Nanobody substitutions at the surface of ClpS

The target is ClpS, a bacterial adapter protein that delivers substrates to the ATP-dependent Clp protease. The site is mostly helical, mixing the nonpolar Leu49, Leu82, Ala89 and Phe90 with the polar Glu78, His79, Glu81, Asp85 and Gln86, and it includes a loop at Gly91 and Pro92. Every structure and outcome here is computed, and none rests on a binding measurement.

Target sequence: MAAETLTLPKKKTDTRPKDDVKKQPPYHVILLNDDDHTFDYVIHMMQTLFGYPREKGYQIALEVHTKGRAIVLTTTKEHAELKRDQIHAFGPDPLLPRSKGSMSAVIEPAE

Starting nanobody: QVQLQESGGGLVQPGGSLRLSCAASGTITSRSALGWYRQAPGKERELVASIDSRDFTLYAESVEGRFTISRDNVKNTLYLQMNSLKPEDTAMYYCRDFDRDSWGQGTQVTVSS

A model of the two together, with the target as the first chain:
């Protein structure tokens, strides 16, 4: 539908803007459930990495718990990679002795 | 358009310090999101530290309290001050510009007694 290309649009009949940025769709950052992190961990991580208020962090924690996954952000591919990598760097839950590392996240194209 | 060049790596003893630099060729804005990654042999590349356009910093848990990311917008240079180095910090270190999808070529850090 809305297709983007690197090259300039042809004449004025080309109704679609084209540049390198528009060749990439937005990406979802998706937080995946695990049993080694508390709701408080997720709420804190959402505030720290995304600036989300407690209520939104709780809603995300609940969705991850009940549905196994939640979309936490939709952004450019490169920023989605940064956020996924920040989640992977956040560390274990200090409240759970069994927690050995970070939660998992993936990115997917939003189309 | 933007080329990134790391420097400052080398061999250092455990407990020592190094300061990595990442110089940008061309114009880089103070609004770029930037980061340092590392890759040890046989391991996946991992984020070590990041800094956003408002100077919000985030560190991997494994380096927090020991490493400091900063930037100098006048010199278009990103830094990583690494203190209290450990053998597990041994890796190739790369800088990345997330707004221009750019990577440096890497600088080796080796921590060994």
């Amino acid at each position: 539908m809305a297709a983007e290309t690197l090259t300039l649009p042809k004449k004025k009949t080309d109704t679609r803007p084209k540049d390198d940025v528009k060749k990439q769709p937005p990406y979802h950052v998706i937080l995946l459930n695990d049993d080694d992190h508390t709701f408080d961990y997720v709420i804190h991580m959402m505030q720290t990495l995304f600036g989300y208020p407690r209520e939104k962090g709780y809603q995300i924690a609940l969705e991850v718990h009940t549905k196994g996954r939640a979309i936490v952000l939709t952004t450019t591919k490169e920023h989605a990679e940064l956020k996924r990598d920040q989640i992977h760097a956040f560390g274990p839950d200090p409240l759970l002795p069994r927690s050995k590392g970070s939660m998992s996240a993936v990115i997917e194209p939003a189309e | 358009q933007v080329q990134l060049q790391e420097s400052g790596g080398g061999l250092v003893q455990p407990g020592g310090s190094l300061r990595l630099s990442c110089a940008a060729s061309g114009t880089i804005t103070s609004r770029s999101a930037l980061g340092w990654y590392r890759q040890a042999p046989g391991k996946e590349r991992e984020l070590v530290a990041s800094i956003d356009s408002r100077d919000f910093t985030l560190y991997a848990e494994s380096v927090e309290g020991r490493f400091t990311i900063s930037r100098d917008n006048v010199k278009n240079t990103l830094y990583l001050q690494m203190n209290s180095l450990k053998p597990e910090d041994t890796a190739m270190y790369y800088c990345r510009d997330f707004d221009r999808d750019s990577w440096g070529q890497g600088t080796q850090v080796t921590v060994s007694s």

Numbering runs sequentially along each chain and follows no antibody scheme. In the starting model, the nanobody's framework places Tyr37 and Leu47 against target Asp85, while Glu61 makes a backbone hydrogen bond with target Ala89. CDR2 reaches target Thr48, Leu49 and Gln86, and CDR3 meets target Glu78, His79, Glu81 and Leu82. Each variant carries one nanobody substitution and is compared with the current lead, initially this starting design.

What does Phe56Leu do in CDR2? Predicted affinity increases, and the variant becomes the current lead. The phenylalanine rests against target Thr48, whereas the smaller leucine makes no lasting contact with ClpS. Nanobody Glu61 also loses touch with target Pro92. Lost contacts do not explain the gain, but they suggest that the ring at Thr48 is dispensable.

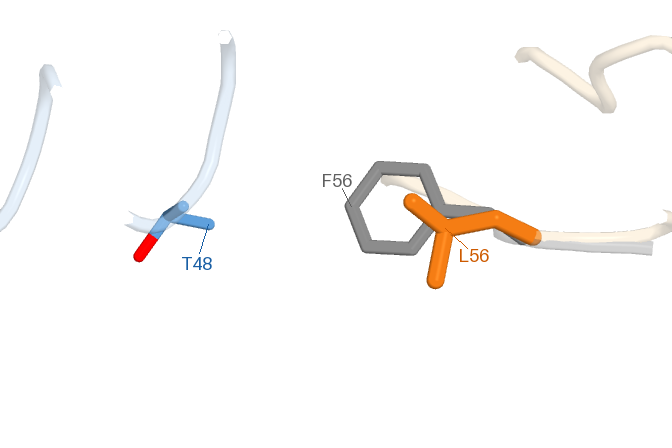
Phe56Leu beside target Thr48, with the old side chain gray, the new one orange and target residues blue, as in all the close-ups. Each close-up shows one of several predicted models, with close polar atoms joined by dashes; the discussion ignores those that don't recur across predictions.

How does Ser32Asn fare in CDR1? The prediction is essentially unchanged, so the current lead stays. Neither serine nor the larger asparagine holds a contact with the target, which fits an indifferent result. Elsewhere, nanobody Leu58 slips away from target Gln86 at no evident net cost.

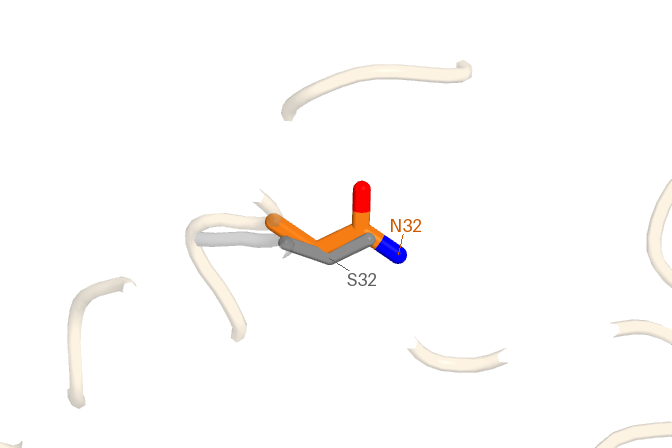
Ser32Asn, with the old binder laid onto the new pose and no target residue near enough to draw.

What follows from Asp52Leu in CDR2? The variant is expected to be a much weaker binder and is set aside. The aspartate has no persistent target contact, yet with leucine the nanobody cannot be placed reliably on ClpS. No lost contact accounts for this; the carboxylate may help shape its own loop.

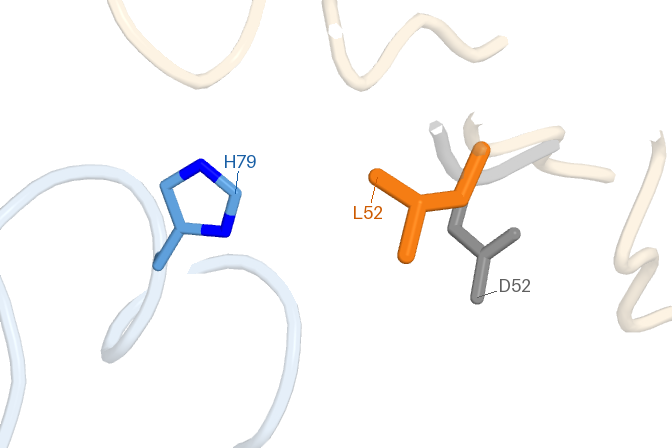
Asp52Leu laid onto the earlier design's pose, with target His79.

What happens with Asp99Thr in CDR3? Predicted affinity decreases sharply. The aspartate forms a hydrogen bond with target His79, and with threonine the binding arrangement becomes uncertain. Threonine can form hydrogen bonds too, but its neutral hydroxyl on a shorter, branched side chain may be a poor stand-in for a carboxylate.

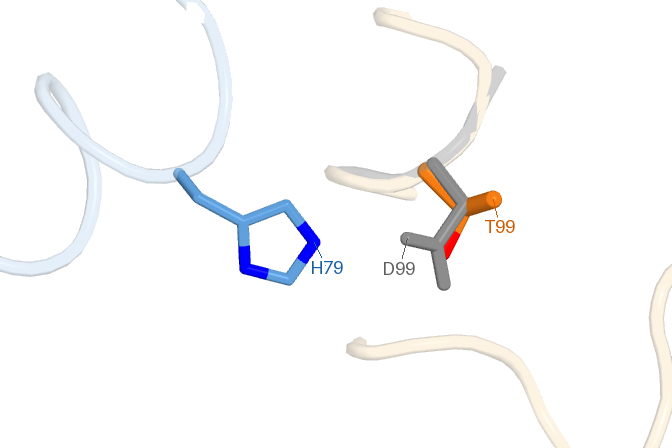
Asp99Thr laid onto the earlier design's pose, with target His79.

How does the neighboring substitution Phe98Tyr compare? It comes out behind in the prediction and is not kept. Both rings lie against target Leu82, so the contact itself survives. Tyrosine adds a hydroxyl, which plausibly brings extra length and polarity to this nonpolar contact without gaining a hydrogen bond in return.

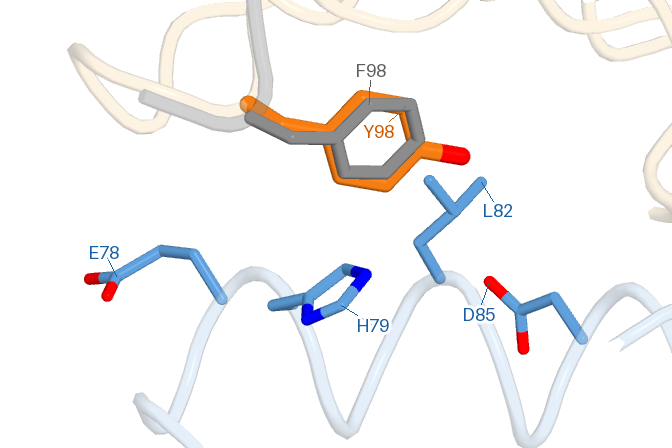
Phe98Tyr with target Glu78, His79, Leu82 and Asp85.

What is the effect of Asp99Asn? The variant underperforms badly in silico. Asparagine nearly matches aspartate in size and shape, yet the complex with its hydrogen bond to target His79 gives way to an ill-defined one. Together with the threonine result, this suggests that the negative charge matters, or the ability to accept hydrogen bonds at both oxygens.

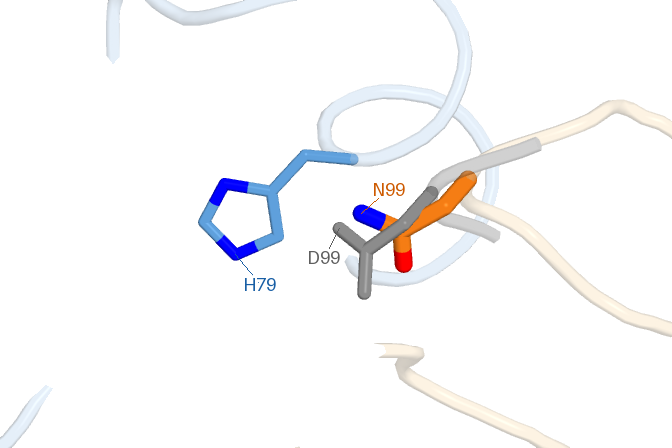
Asp99Asn with target His79.

What about Asp101Tyr, further along CDR3? It is expected to hurt a great deal. The aspartate touches target Glu78, bringing two negative charges close together, and tyrosine would remove that repulsion. Even so, no dependable binding position emerges, a result the original contacts leave unexplained.

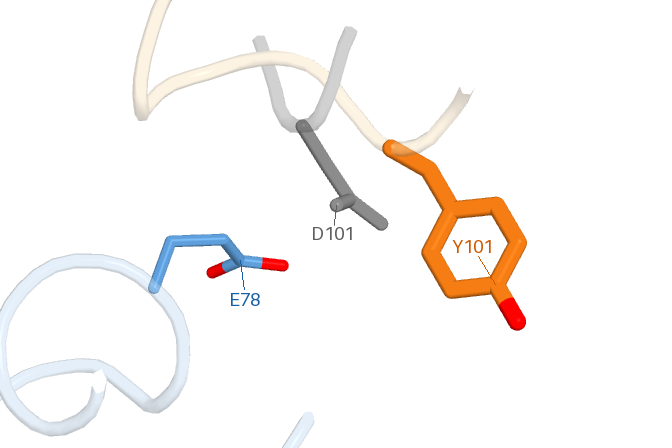
Asp101Tyr laid onto the earlier design's pose, with target Glu78.

Where does Arg96Tyr in CDR3 leave the design? It comes out about level in the prediction, and the current lead is retained. The arginine forms a salt bridge with target Glu81. The tyrosine instead leans on target His65 and hydrogen-bonds to it, with the nanobody docked differently. The tie is therefore between two binding arrangements, and it does not show that the original one can spare its salt bridge.

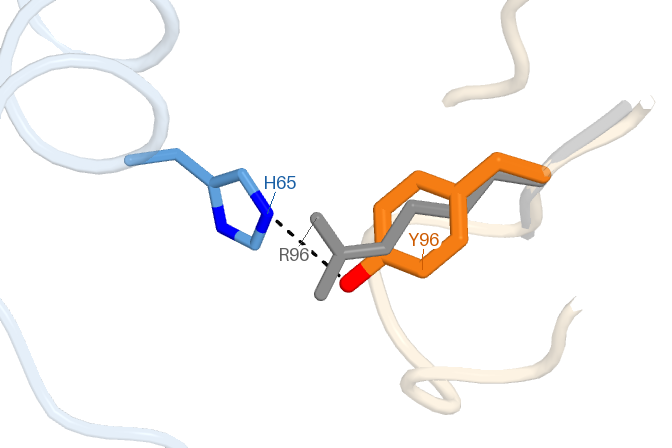
Arg96Tyr, with the old binder laid onto the new pose and target His65 drawn.

How does the design respond to Asp101Asn? A large decrease in affinity is predicted. Asparagine removes the like charge beside target Glu78 while keeping roughly the same shape, but the nanobody's placement again becomes unreliable. Bulk alone is thus unlikely to explain the tyrosine result. The aspartate may support the conformation of CDR3, although its target contacts cannot establish that.

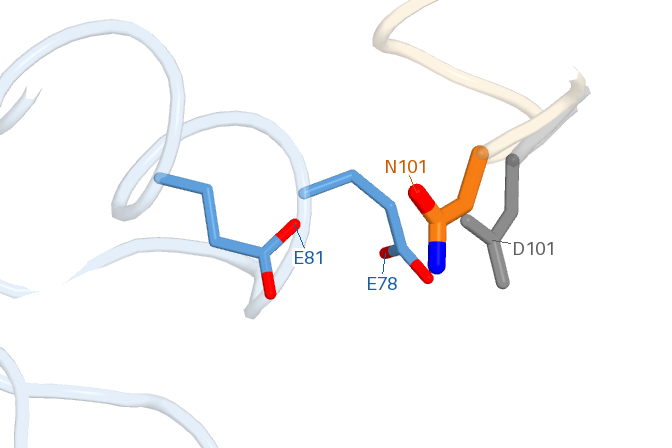
Asp101Asn laid onto the earlier design's pose, with target Glu78 and Glu81.

What does Leu58Glu bring to CDR2? This variant falls far behind in the prediction. The leucine nestles against target Leu49 and Gln86, while the glutamate version has no well-defined fit. A charged group is costly to strip of water, and the greasy side chain of Leu49 would offer little compensation.

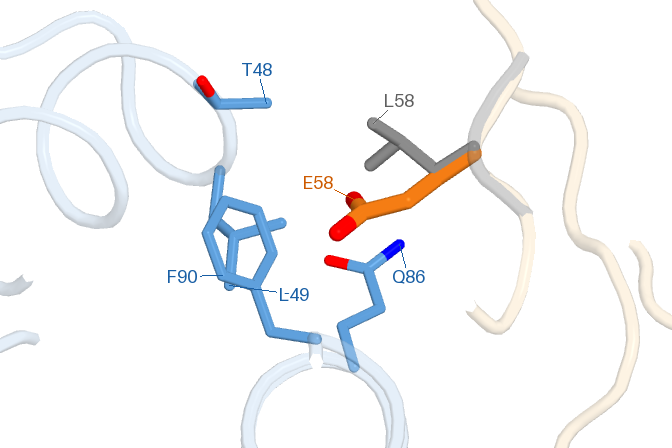
Leu58Glu laid onto the earlier design's pose, with target Thr48, Leu49, Gln86 and Phe90.

What comes of Tyr59Arg, one position along? A much weaker binder is expected. The tyrosine only grazes target Ala89, yet replacing it with a flexible, positively charged arginine leaves the docking uncertain. So marginal a contact hardly explains a loss of this size.

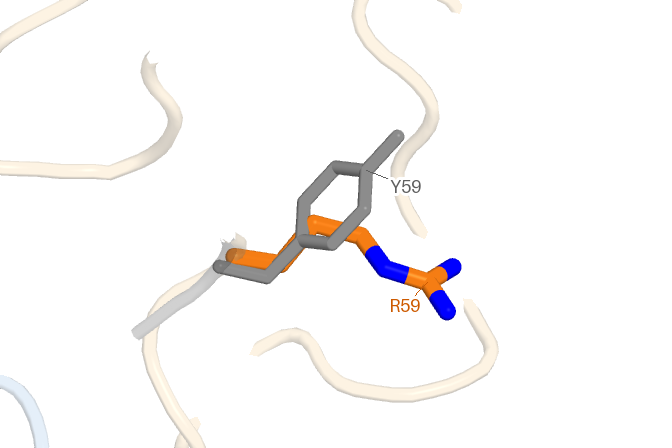
Tyr59Arg laid onto the earlier design's pose, with no target residue near enough to draw.

How does Asp99Phe perform? It underperforms by a wide margin in silico. The phenylalanine ring cannot reproduce the aspartate's hydrogen bond to target His79, and no trustworthy complex is obtained. A hydroxyl, an amide and an aromatic ring all fare poorly here, consistent with a specific need for the carboxylate.

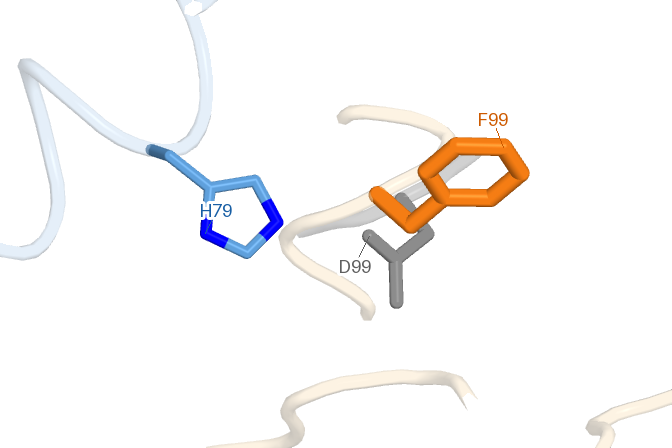
Asp99Phe laid onto the earlier design's pose, with target His79.

What difference does Phe98Ala make? Predicted affinity decreases steeply. The ring that covers target Leu82 shrinks to a methyl group, and the nanobody no longer settles convincingly on the site. Alanine probably leaves too little nonpolar surface to hold this contact.

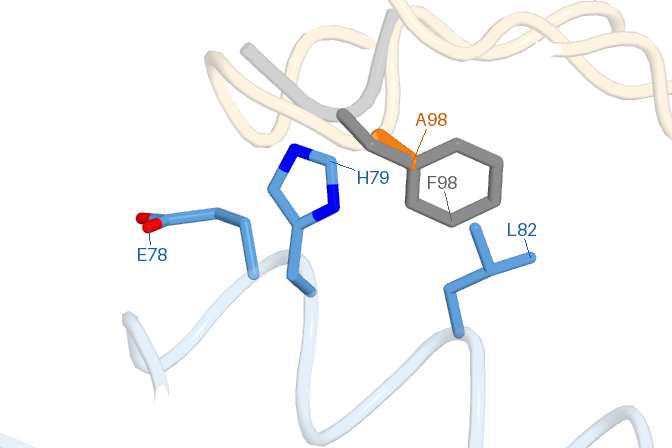
Phe98Ala laid onto the earlier design's pose, with target Glu78, His79 and Leu82.

How does Tyr59Leu turn out? The substitution is expected to hurt severely. The tyrosine's faint touch on target Ala89 disappears, and leucine forms no stable target contact of its own. Since both a charged and a nonpolar replacement do poorly, the tyrosine may matter mainly for supporting the nanobody's own structure.

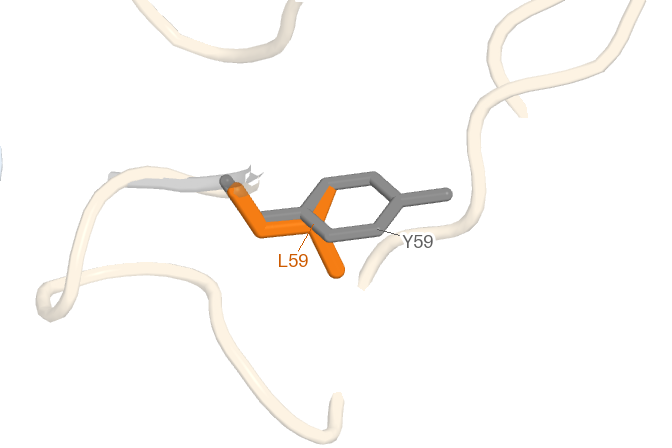
Tyr59Leu, with no target residue near enough to draw.

What does the prediction make of Asp101Phe? The variant comes out far behind. A nonpolar ring replaces the aspartate that sits against target Glu78, and the binding arrangement is left unresolved. As with tyrosine and asparagine, removing the apparent repulsion is not enough to offset whatever the aspartate provides.

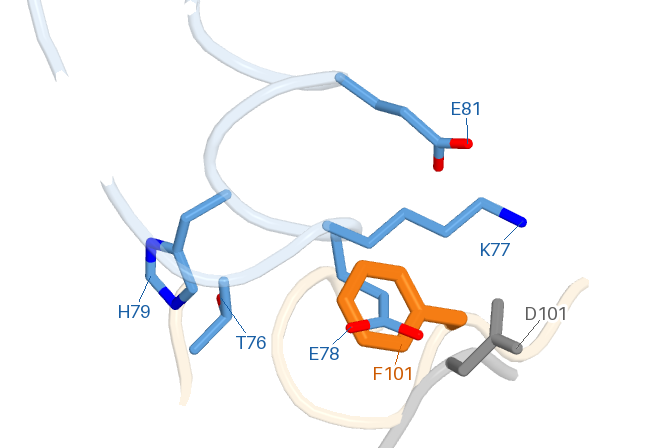
Asp101Phe laid onto the earlier design's pose, with target Thr76, Lys77, Glu78, His79 and Glu81.

What results from Leu58Phe? The variant is expected to be a much stronger binder and becomes the current lead, carrying Phe56Leu with it. The phenylalanine keeps leucine's contacts with target Leu49 and Gln86 and also reaches Ala89. Its broad ring likely covers this partly nonpolar patch more completely, a reading that also fits the poor showing of glutamate.

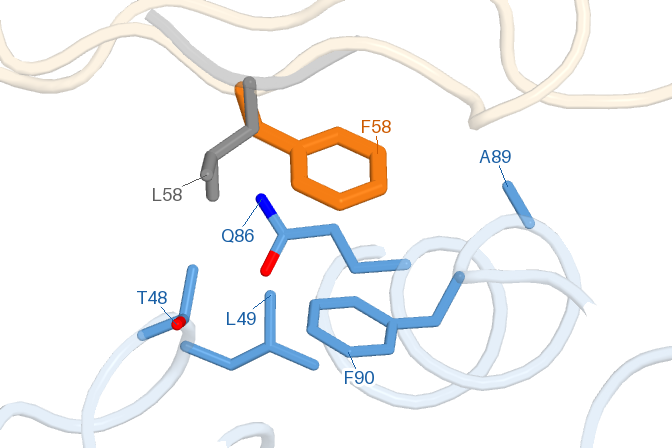
Leu58Phe with target Thr48, Leu49, Gln86, Ala89 and Phe90.

What does Phe98Val change? It outperforms the current lead in silico and takes its place. Where phenylalanine contacts only target Leu82, valine fits against Glu78 and His79 as well. A compact, branched side chain may sit more snugly against this helix than either ring while offering more surface than alanine. Valine is tested with Phe58 present, however, and tyrosine and alanine with Leu58, so that comparison is indirect.

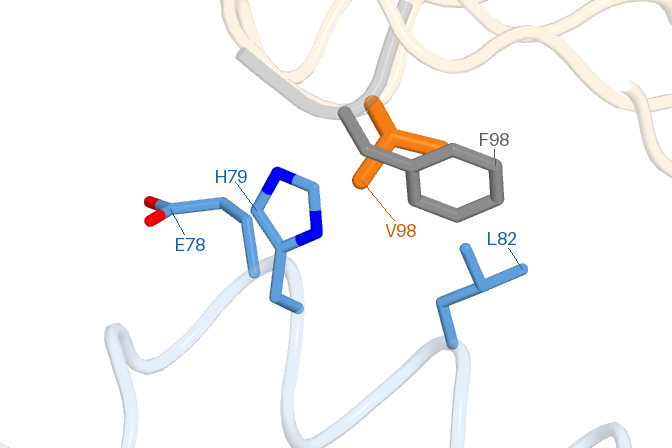
Phe98Val with target Glu78, His79 and Leu82.

The best design overall is Phe56Leu + Leu58Phe + Phe98Val. It comes out far ahead of the starting nanobody in the prediction, and its interface is modelled with confidence.

Final nanobody: QVQLQESGGGLVQPGGSLRLSCAASGTITSRSALGWYRQAPGKERELVASIDSRDLTFYAESVEGRFTISRDNVKNTLYLQMNSLKPEDTAMYYCRDVDRDSWGQGTQVTVSS

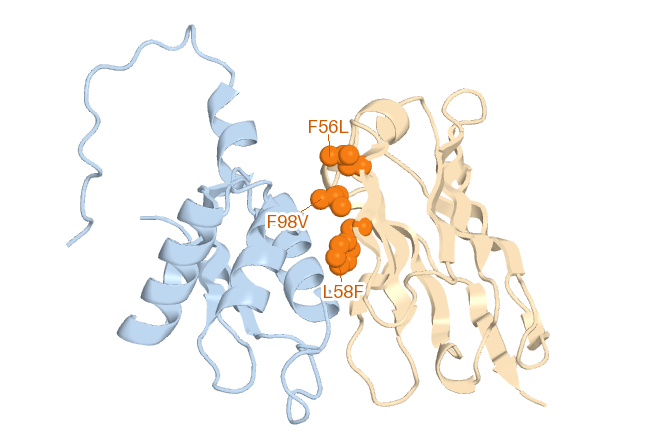
The whole final complex, with ClpS pale blue, the nanobody pale orange and the side chains that differ from the start as orange spheres.

For this site on ClpS, the predictions favor well-fitted nonpolar side chains among polar anchors. Nanobody position 58 does best with an aromatic ring against target Leu49, Gln86 and Ala89, and position 98 with a compact valine against target Glu78, His79 and Leu82. At position 56, leucine is preferred to phenylalanine despite making no lasting contact.

The modelled polar anchors are nanobody Asp99, hydrogen-bonded to target His79, and Arg96, paired with target Glu81, although tyrosine at 96 does about as well in a different arrangement. Nanobody Tyr37 and Ser50 hydrogen-bond to target Asp85 and Gln86 respectively, Leu47 lies across target Leu82, Asp85 and Gln86, and Glu61 meets target Ala89, Gly91 and Pro92. These remaining positions are never varied, so their importance is inferred from the structure alone.

The predictions argue against glutamate at nanobody position 58, alanine or tyrosine at 98, and giving up the carboxylate at 99. They also favor keeping Asp52 and Tyr59, which have little or no target contact, and Asp101, even though it ends up near the like charges of target Glu78 and Glu81.